# Designing a minibinder against a Streptomyces MazG domain

The target was the NTP pyrophosphohydrolase MazG putative catalytic core domain-containing protein from Streptomyces.

Target sequence: MNSAPWDTVRALAAHFEAAAAARGVHPPQSHVLQVLKIGEEFGEAAQAVIGATGSNPRKGHSHSWDDVHDEVCDVIITGMVALARMRPDAPAYFAEQLALKSARFLP

Starting binder: GSENLTPEEIREKEALLAATRRIRRALRWNLGVPARTKEQLRNEGALQVVPDEIEDMMADTEDAIQAAEDEIEALEDQLA

Backbone model:
Amino acid sequence: MNSAPWDTVRALAAHFEAAAAARGVHPPQSHVLQVLKIGEEFGEAAQAVIGATGSNPRKGHSHSWDDVHDEVCDVIITGMVALARMRPDAPAYFAEQLALKSARFLP
Amino acid sequence: GSENLTPEEIREKEALLAATRRIRRALRWNLGVPARTKEQLRNEGALQVVPDEIEDMMADTEDAIQAAEDEIEALEDQLA
């Protein structure tokens, strides 16, 4: 099937690897830092969800549910970039992992 | 406090409080990973190249923890 999102993700992965190399940061350290970035994006998503659900009406909602969706996309993209930086077969590997892991939940 | 809340409002706020506490626990765990990684890589001499990047990741996570703590406090006050 079409892997067009992975084409863009692999271009981003190459860009970030080149930028890291220009600063003297090489694998495995550059890959470690990229994995840690997933945790940072989770934190942004957590802030968005807290802000969108806000329990105190006087403070208002600091975030919309559109903000939450945007942060979830950031988590997904960052995870895909991390995989693409660590392996050239990221699209096939992810497709295989999705099929394997989903089999226990889908008929 | 809770003297002005319906039973339904109390249940909703208790559910949000429990969820926010779980989020805070996950964020605190998430902060520990980059902090430990920073120390390990510094001791190995690897992190002298990018100290600010890990500091930025930790600061963003600390901000998320603060947001969760503020929400927990607000919920606890409303339920008191």

Every structure and binding effect described here was a computer prediction, not a measurement.

## The binder's helices and their edges

The first variant carried p.Pro51Val, at a position in the binder's second helix with no lasting target contact. As I read the prediction, this was a gain for binding, and it became the baseline. Valine made no lasting contact either, so the benefit may have come from removing a proline, which disrupts helical hydrogen bonding.

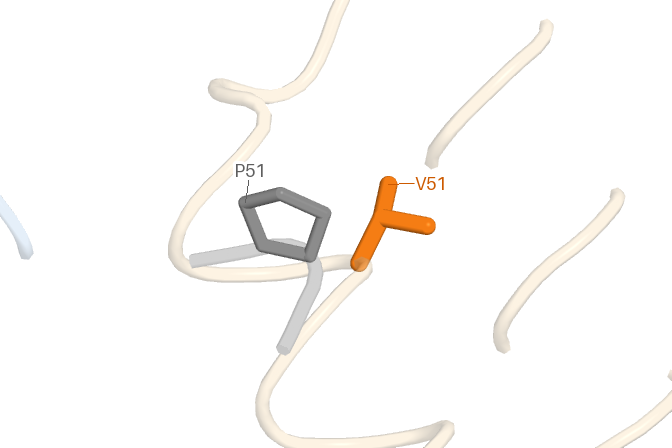
The p.Pro51Val site, with the old side chain gray and the new one orange; target residues, blue in these close-ups, are too distant to appear. Each close-up shows one of several predicted models, with close polar atoms joined by dashes; some don't hold up in repeat predictions, and the text doesn't count them.

In the first helix, p.Leu41Tyr replaced a leucine that only grazed the target's Gln29. As far as predicted binding went, the swap was beneficial, and it was kept. Tyrosine lay against the target's Gln29 and Val32, its longer ring probably covering surface that leucine could not reach.

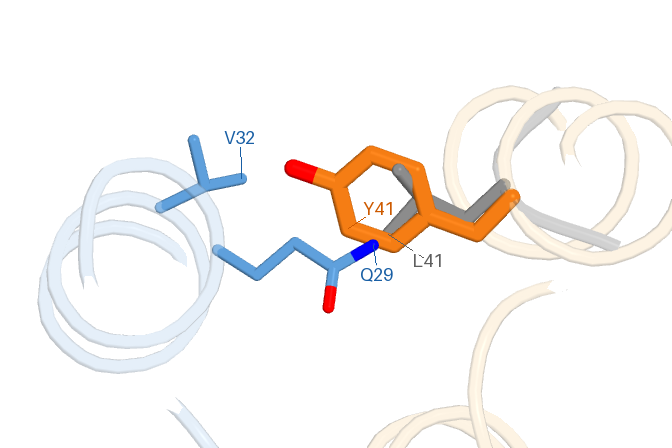
The p.Leu41Tyr swap beside the target's Gln29 and Val32.

Next, p.Ala74Ile enlarged a second-helix residue that brushed the target's Ser55. The bottom line was that predicted binding was unaffected, so the baseline stood. Isoleucine reached the target's Ser55 and Asn56, but the binder's Glu71, Leu75 and Gln78 lost contacts with that serine, perhaps cancelling any gain.

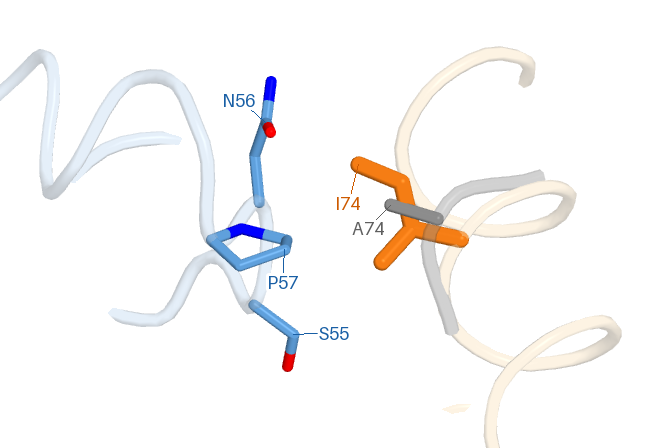
The p.Ala74Ile swap with the target's Ser55, Asn56 and Pro57.

## The central helical face

The binder's Leu27 rested on the target's Phe42 and Ala46. When p.Leu27Phe was introduced, predicted binding declined sharply, and leucine stayed. The ring kept both partners and also met the target's Gly43. Since glycine has no side chain, the rigid ring may have been crowding the target's backbone.

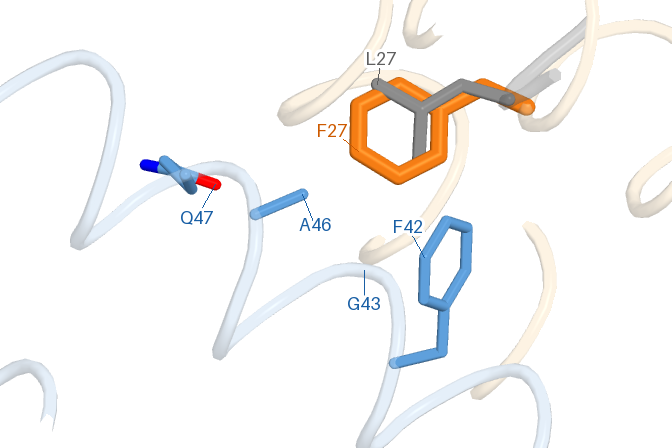
The p.Leu27Phe swap with the target's Phe42, Gly43, Ala46 and Gln47.

The swap p.Ile54Val shortened a second-helix side chain that sat against the target's Leu33. With it, the binder was predicted to hold the target less firmly, and it was dropped. Valine only skimmed the target's Leu33 and Leu36, suggesting that it underfilled this hydrophobic site.

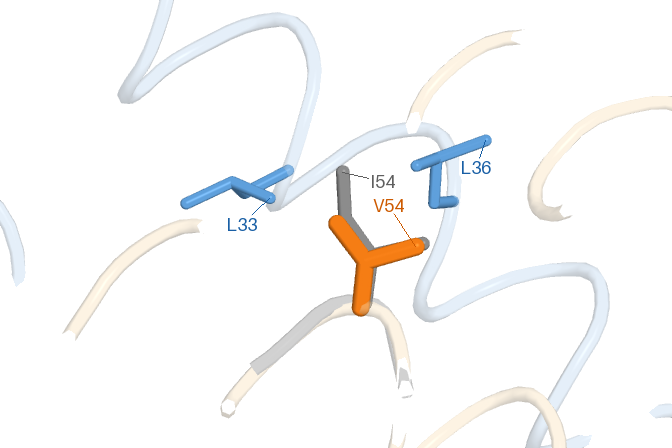
The p.Ile54Val swap near the target's Leu33 and Leu36.

The binder's Asn30 touched the target's Gly39 and hydrogen-bonded to its backbone. If p.Asn30Val were introduced, the prediction ran, binding would stay about the same, so asparagine remained. Valine gave up the hydrogen bond but contacted the target's Gly39 and Phe42, apparently an even trade.

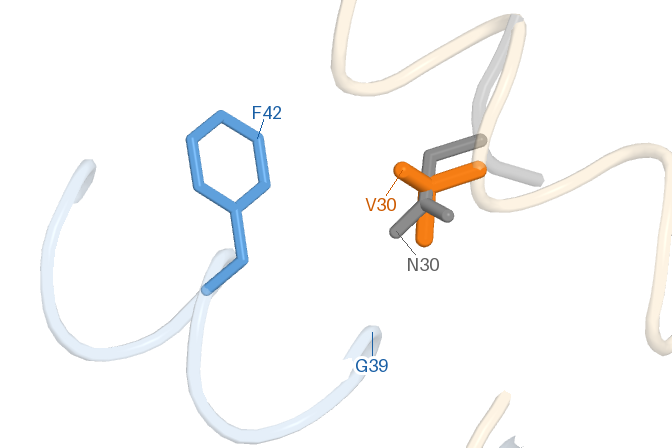
The p.Asn30Val swap beside the target's Gly39 and Phe42.

One variant combined p.Ala26Thr, facing the target's Phe42, with p.Val50Leu, facing its Val25 and Leu33. To my eye, the prediction marked a loss for binding, and neither was kept. Both retained their partners, and leucine added the target's Gln29, but the binder's Asn30, Tyr41 and Leu47 lost contacts. Extra bulk may have disturbed the fit, though neither swap could be blamed alone.

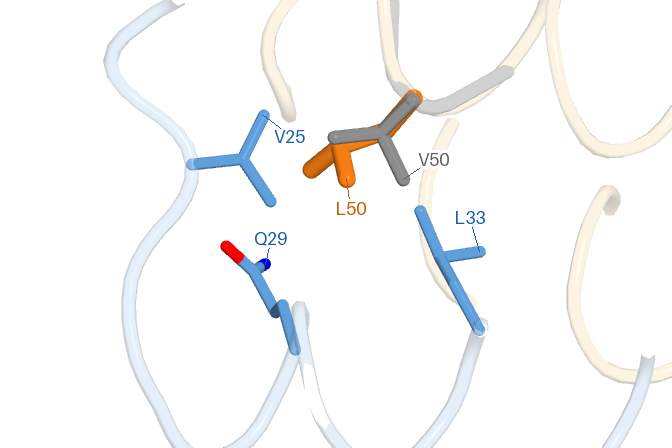
The p.Val50Leu swap among the target's Val25, Gln29 and Leu33.

## From the center to the Ser55 loop

Another variant paired p.Thr61Ser with p.Leu75Val in the second helix. The threonine had grazed the target's Gly39 and Glu40, while the leucine leaned on its Ser55. For predicted binding, the pair was neutral, and the baseline was unchanged. Both smaller residues touched those partners only lightly, suggesting that neither original side chain was essential.

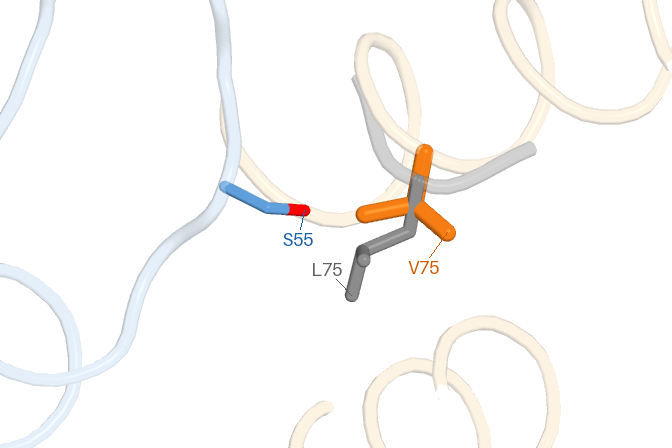
The p.Leu75Val swap near the target's Ser55.

With p.Ile23Glu, a charge replaced a first-helix residue lying against the target's Ile50. The computed verdict was poorer binding, and isoleucine stayed. Glutamate formed a hydrogen bond to the target's Asn56 and a salt bridge to its Arg58, but the binder shifted, pulling its Ala26 and Leu27 off their hydrophobic partners. The new polar contacts probably could not repay that loss.

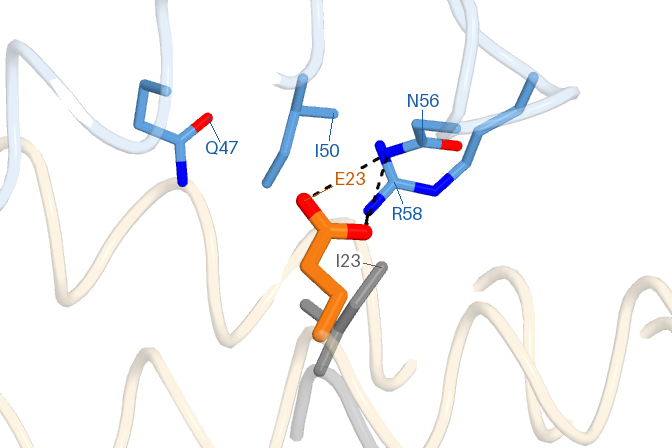
The p.Ile23Glu swap, with the old binder overlaid on the new pose, near the target's Gln47, Ile50, Asn56 and Arg58.

## Along the first helix and across to the second

The swaps p.Thr37Phe and p.Asp63Lys came together, the threonine having contacted the target's Leu36 and the aspartate having brushed its Gln47. When they entered the baseline, predicted binding improved, and both were carried forward. Phenylalanine covered the target's Val32 and Leu36, while lysine still only brushed Gln47. Greater hydrophobic burial was a plausible cause, as was less negative charge facing the target's acidic residues, but the two were never separated.

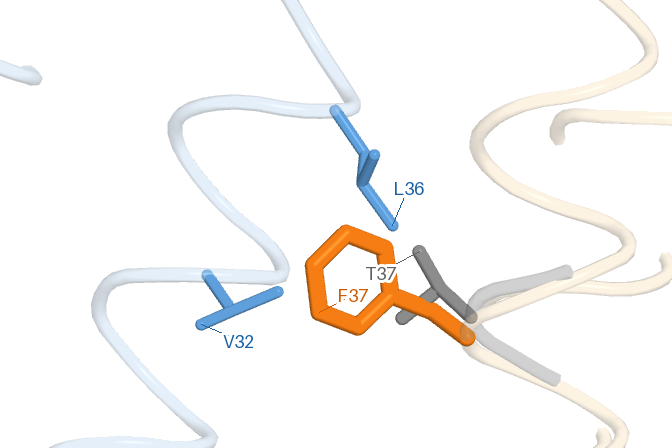
The p.Thr37Phe swap against the target's Val32 and Leu36.

The swap p.Trp29His changed a first-helix residue with no persistent target contact. With it, the binder was predicted to hold on about as firmly, and it was not adopted. Histidine also stayed clear of the target, which probably explained the indifference.

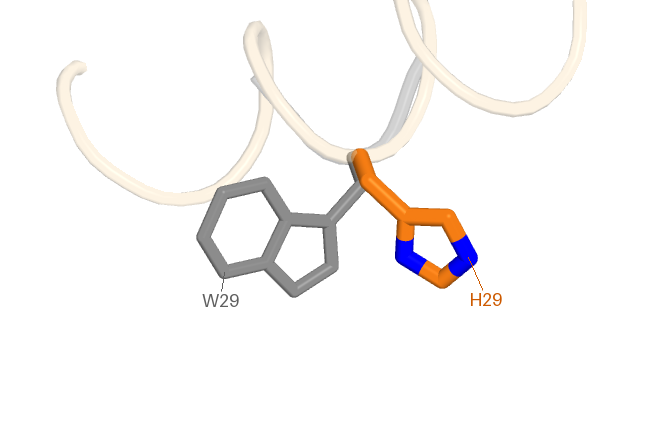
The p.Trp29His site, with no target residue close enough to draw.

Then p.Ile23Leu revisited the binder's contact with the target's Ile50. If this swap were made, binding was expected to stay about level, so isoleucine remained. Leucine kept that contact and also reached the target's Phe42 and Ala46. Set beside the glutamate result, this suggested that hydrophobic character mattered more here than exact shape.

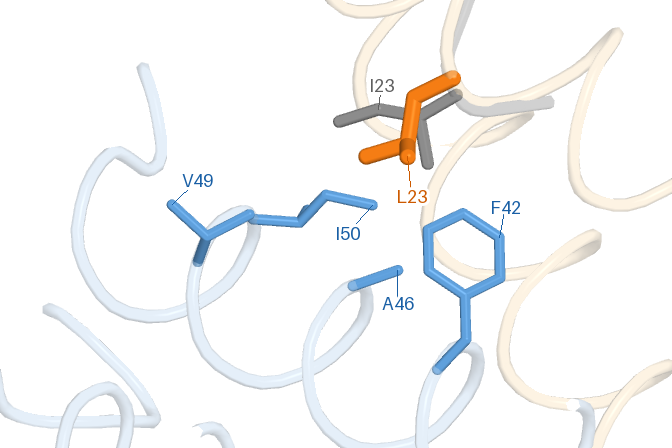
The p.Ile23Leu swap with the target's Phe42, Ala46, Val49 and Ile50.

A further variant joined p.Pro34Trp, opposite the target's Leu36, with p.Ala64Gln, opposite its Gly43 and Gln47. I read the prediction as a loss for binding, and both were discarded. Tryptophan spread over the target's Leu36, Gly39 and Glu40, while glutamine retained only Gly43. The binder's Leu27 and Asn30 also lost contacts, so one or both larger residues may have wedged the helices apart.

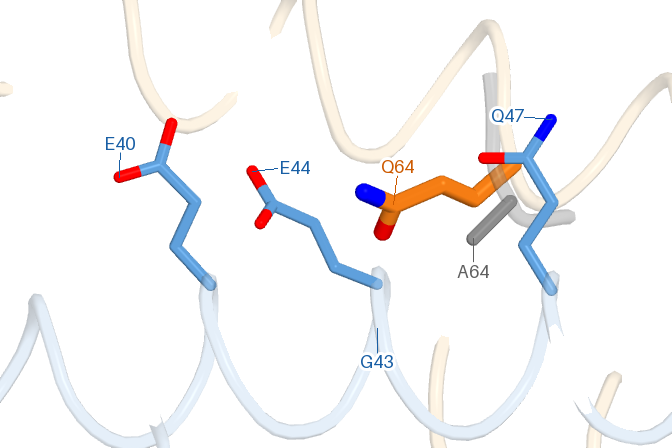
The p.Ala64Gln swap with the target's Glu40, Gly43, Glu44 and Gln47.

Near the end of the second helix, p.Asp77Glu lengthened a residue lacking any regular target contact. In terms of computed binding it was neutral, and aspartate stayed. Glutamate preserved the charge and found no regular partner either.

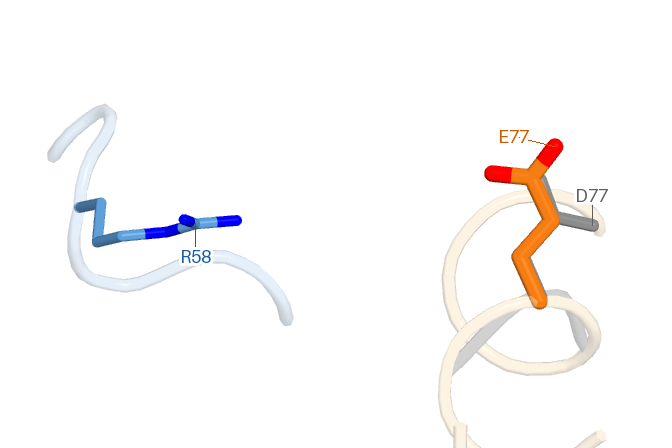
The p.Asp77Glu swap near the target's Arg58.

## The surfaces around the target's Leu36 and Phe42

The swap p.Pro34Ala altered the first-helix proline resting on the target's Leu36. The upshot was improved predicted binding, and this variant became the baseline. Alanine only grazed that leucine, and the binder's Asn30 lost its hold on the target's Gly39, so contacts did not explain the gain. Alanine may have steadied the helix without adding the bulk that tryptophan had.

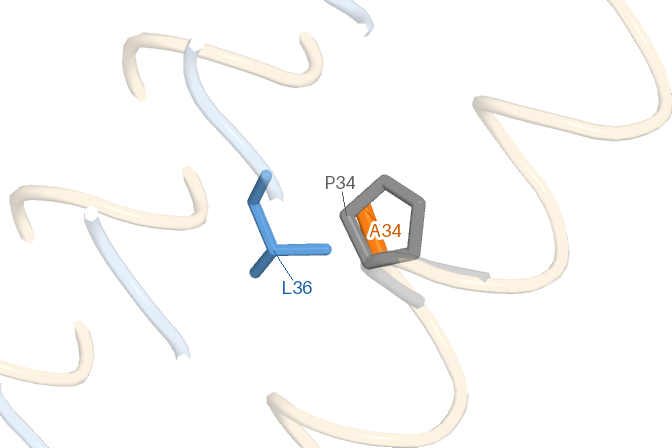
The p.Pro34Ala swap beside the target's Leu36.

The next pair was p.Ile54Phe and p.Asp56Asn. The isoleucine had nestled against the target's Leu33 and Leu36, and the aspartate had skimmed its Glu40. When both were introduced, predicted binding fell steeply, and neither was retained. Phenylalanine added the target's Val32 and asparagine still skimmed Glu40, but the binder's Ala26, Phe37 and Val50 each lost a hydrophobic partner. Overfilling at position 54 seemed the likelier cause, although it was not isolated.

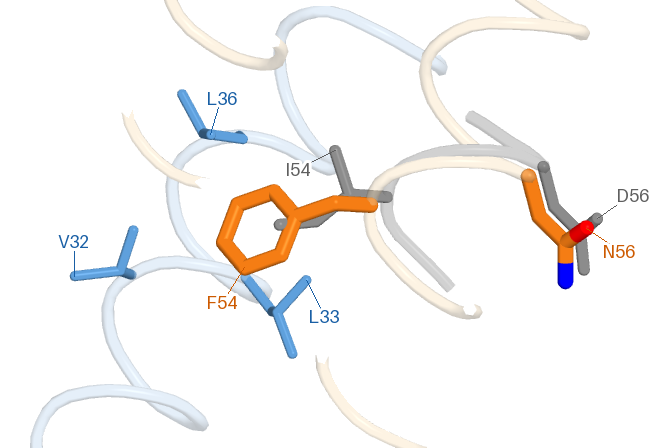
The p.Ile54Phe and p.Asp56Asn variant with the target's Val32, Leu33 and Leu36.

The swap p.Leu27Phe was then tried on the newer baseline, where leucine still lay against the target's Phe42 and Ala46. With it, the binder was predicted to hold the target far less firmly, and leucine stayed. The ring again added the target's Gly43, while the binder's Phe37 and Ile54 lost the target's Leu36 and Glu71 lost a hydrogen bond to the target's Ser55 backbone. Local crowding had apparently spread along the interface.

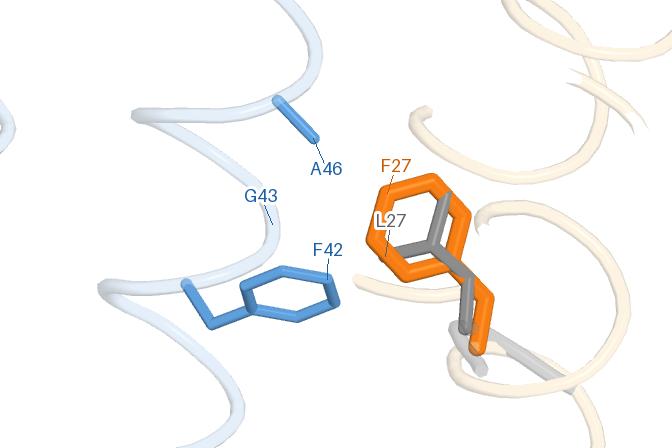
The p.Leu27Phe swap with the target's Phe42, Gly43 and Ala46.

## What the predictions favored

The best design carried p.Pro34Ala, p.Thr37Phe, p.Leu41Tyr, p.Pro51Val and p.Asp63Lys. Its predicted binding was far better than that of the starting binder, and its interface was modelled with confidence.

Final binder: GSENLTPEEIREKEALLAATRRIRRALRWNLGVAARFKEQYRNEGALQVVVDEIEDMMADTEKAIQAAEDEIEALEDQLA

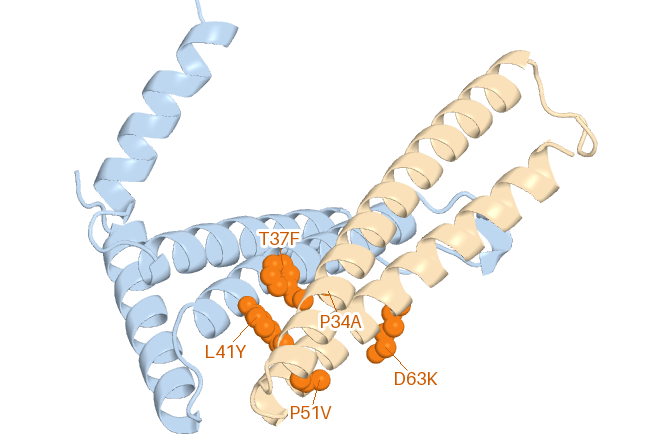
The final complex, with the target pale blue, the binder pale orange and side chains that differ from the start as orange spheres.

The predictions favored a hydrophobic interface with side chains sized to their sites. Aromatic rings suited binder positions 37 and 41, over the target's Gln29, Val32 and Leu36. Medium aliphatic residues suited the tighter sites: Leu27 against the target's Phe42 and Ala46, Ile54 against its Leu33 and Leu36, and isoleucine or leucine at position 23. The binder's Ala26, Val50 and Ala64 seemed best left small, though each was changed only alongside another swap.

Other contacts in the final model were never tested by a swap. The binder's Met57 lay across the target's Leu36, Lys37 and Glu40, Glu53 formed a salt bridge with the target's Arg23, and Glu71 hydrogen-bonded to the target's Ser55. The binder's Asp60 remained close to like charges on the target's Glu40 and Glu44.

The features to avoid, by these predictions, were proline at binder positions 34 and 51, glutamate at 23, phenylalanine at 27, and a shorter or probably a bulkier side chain at 54.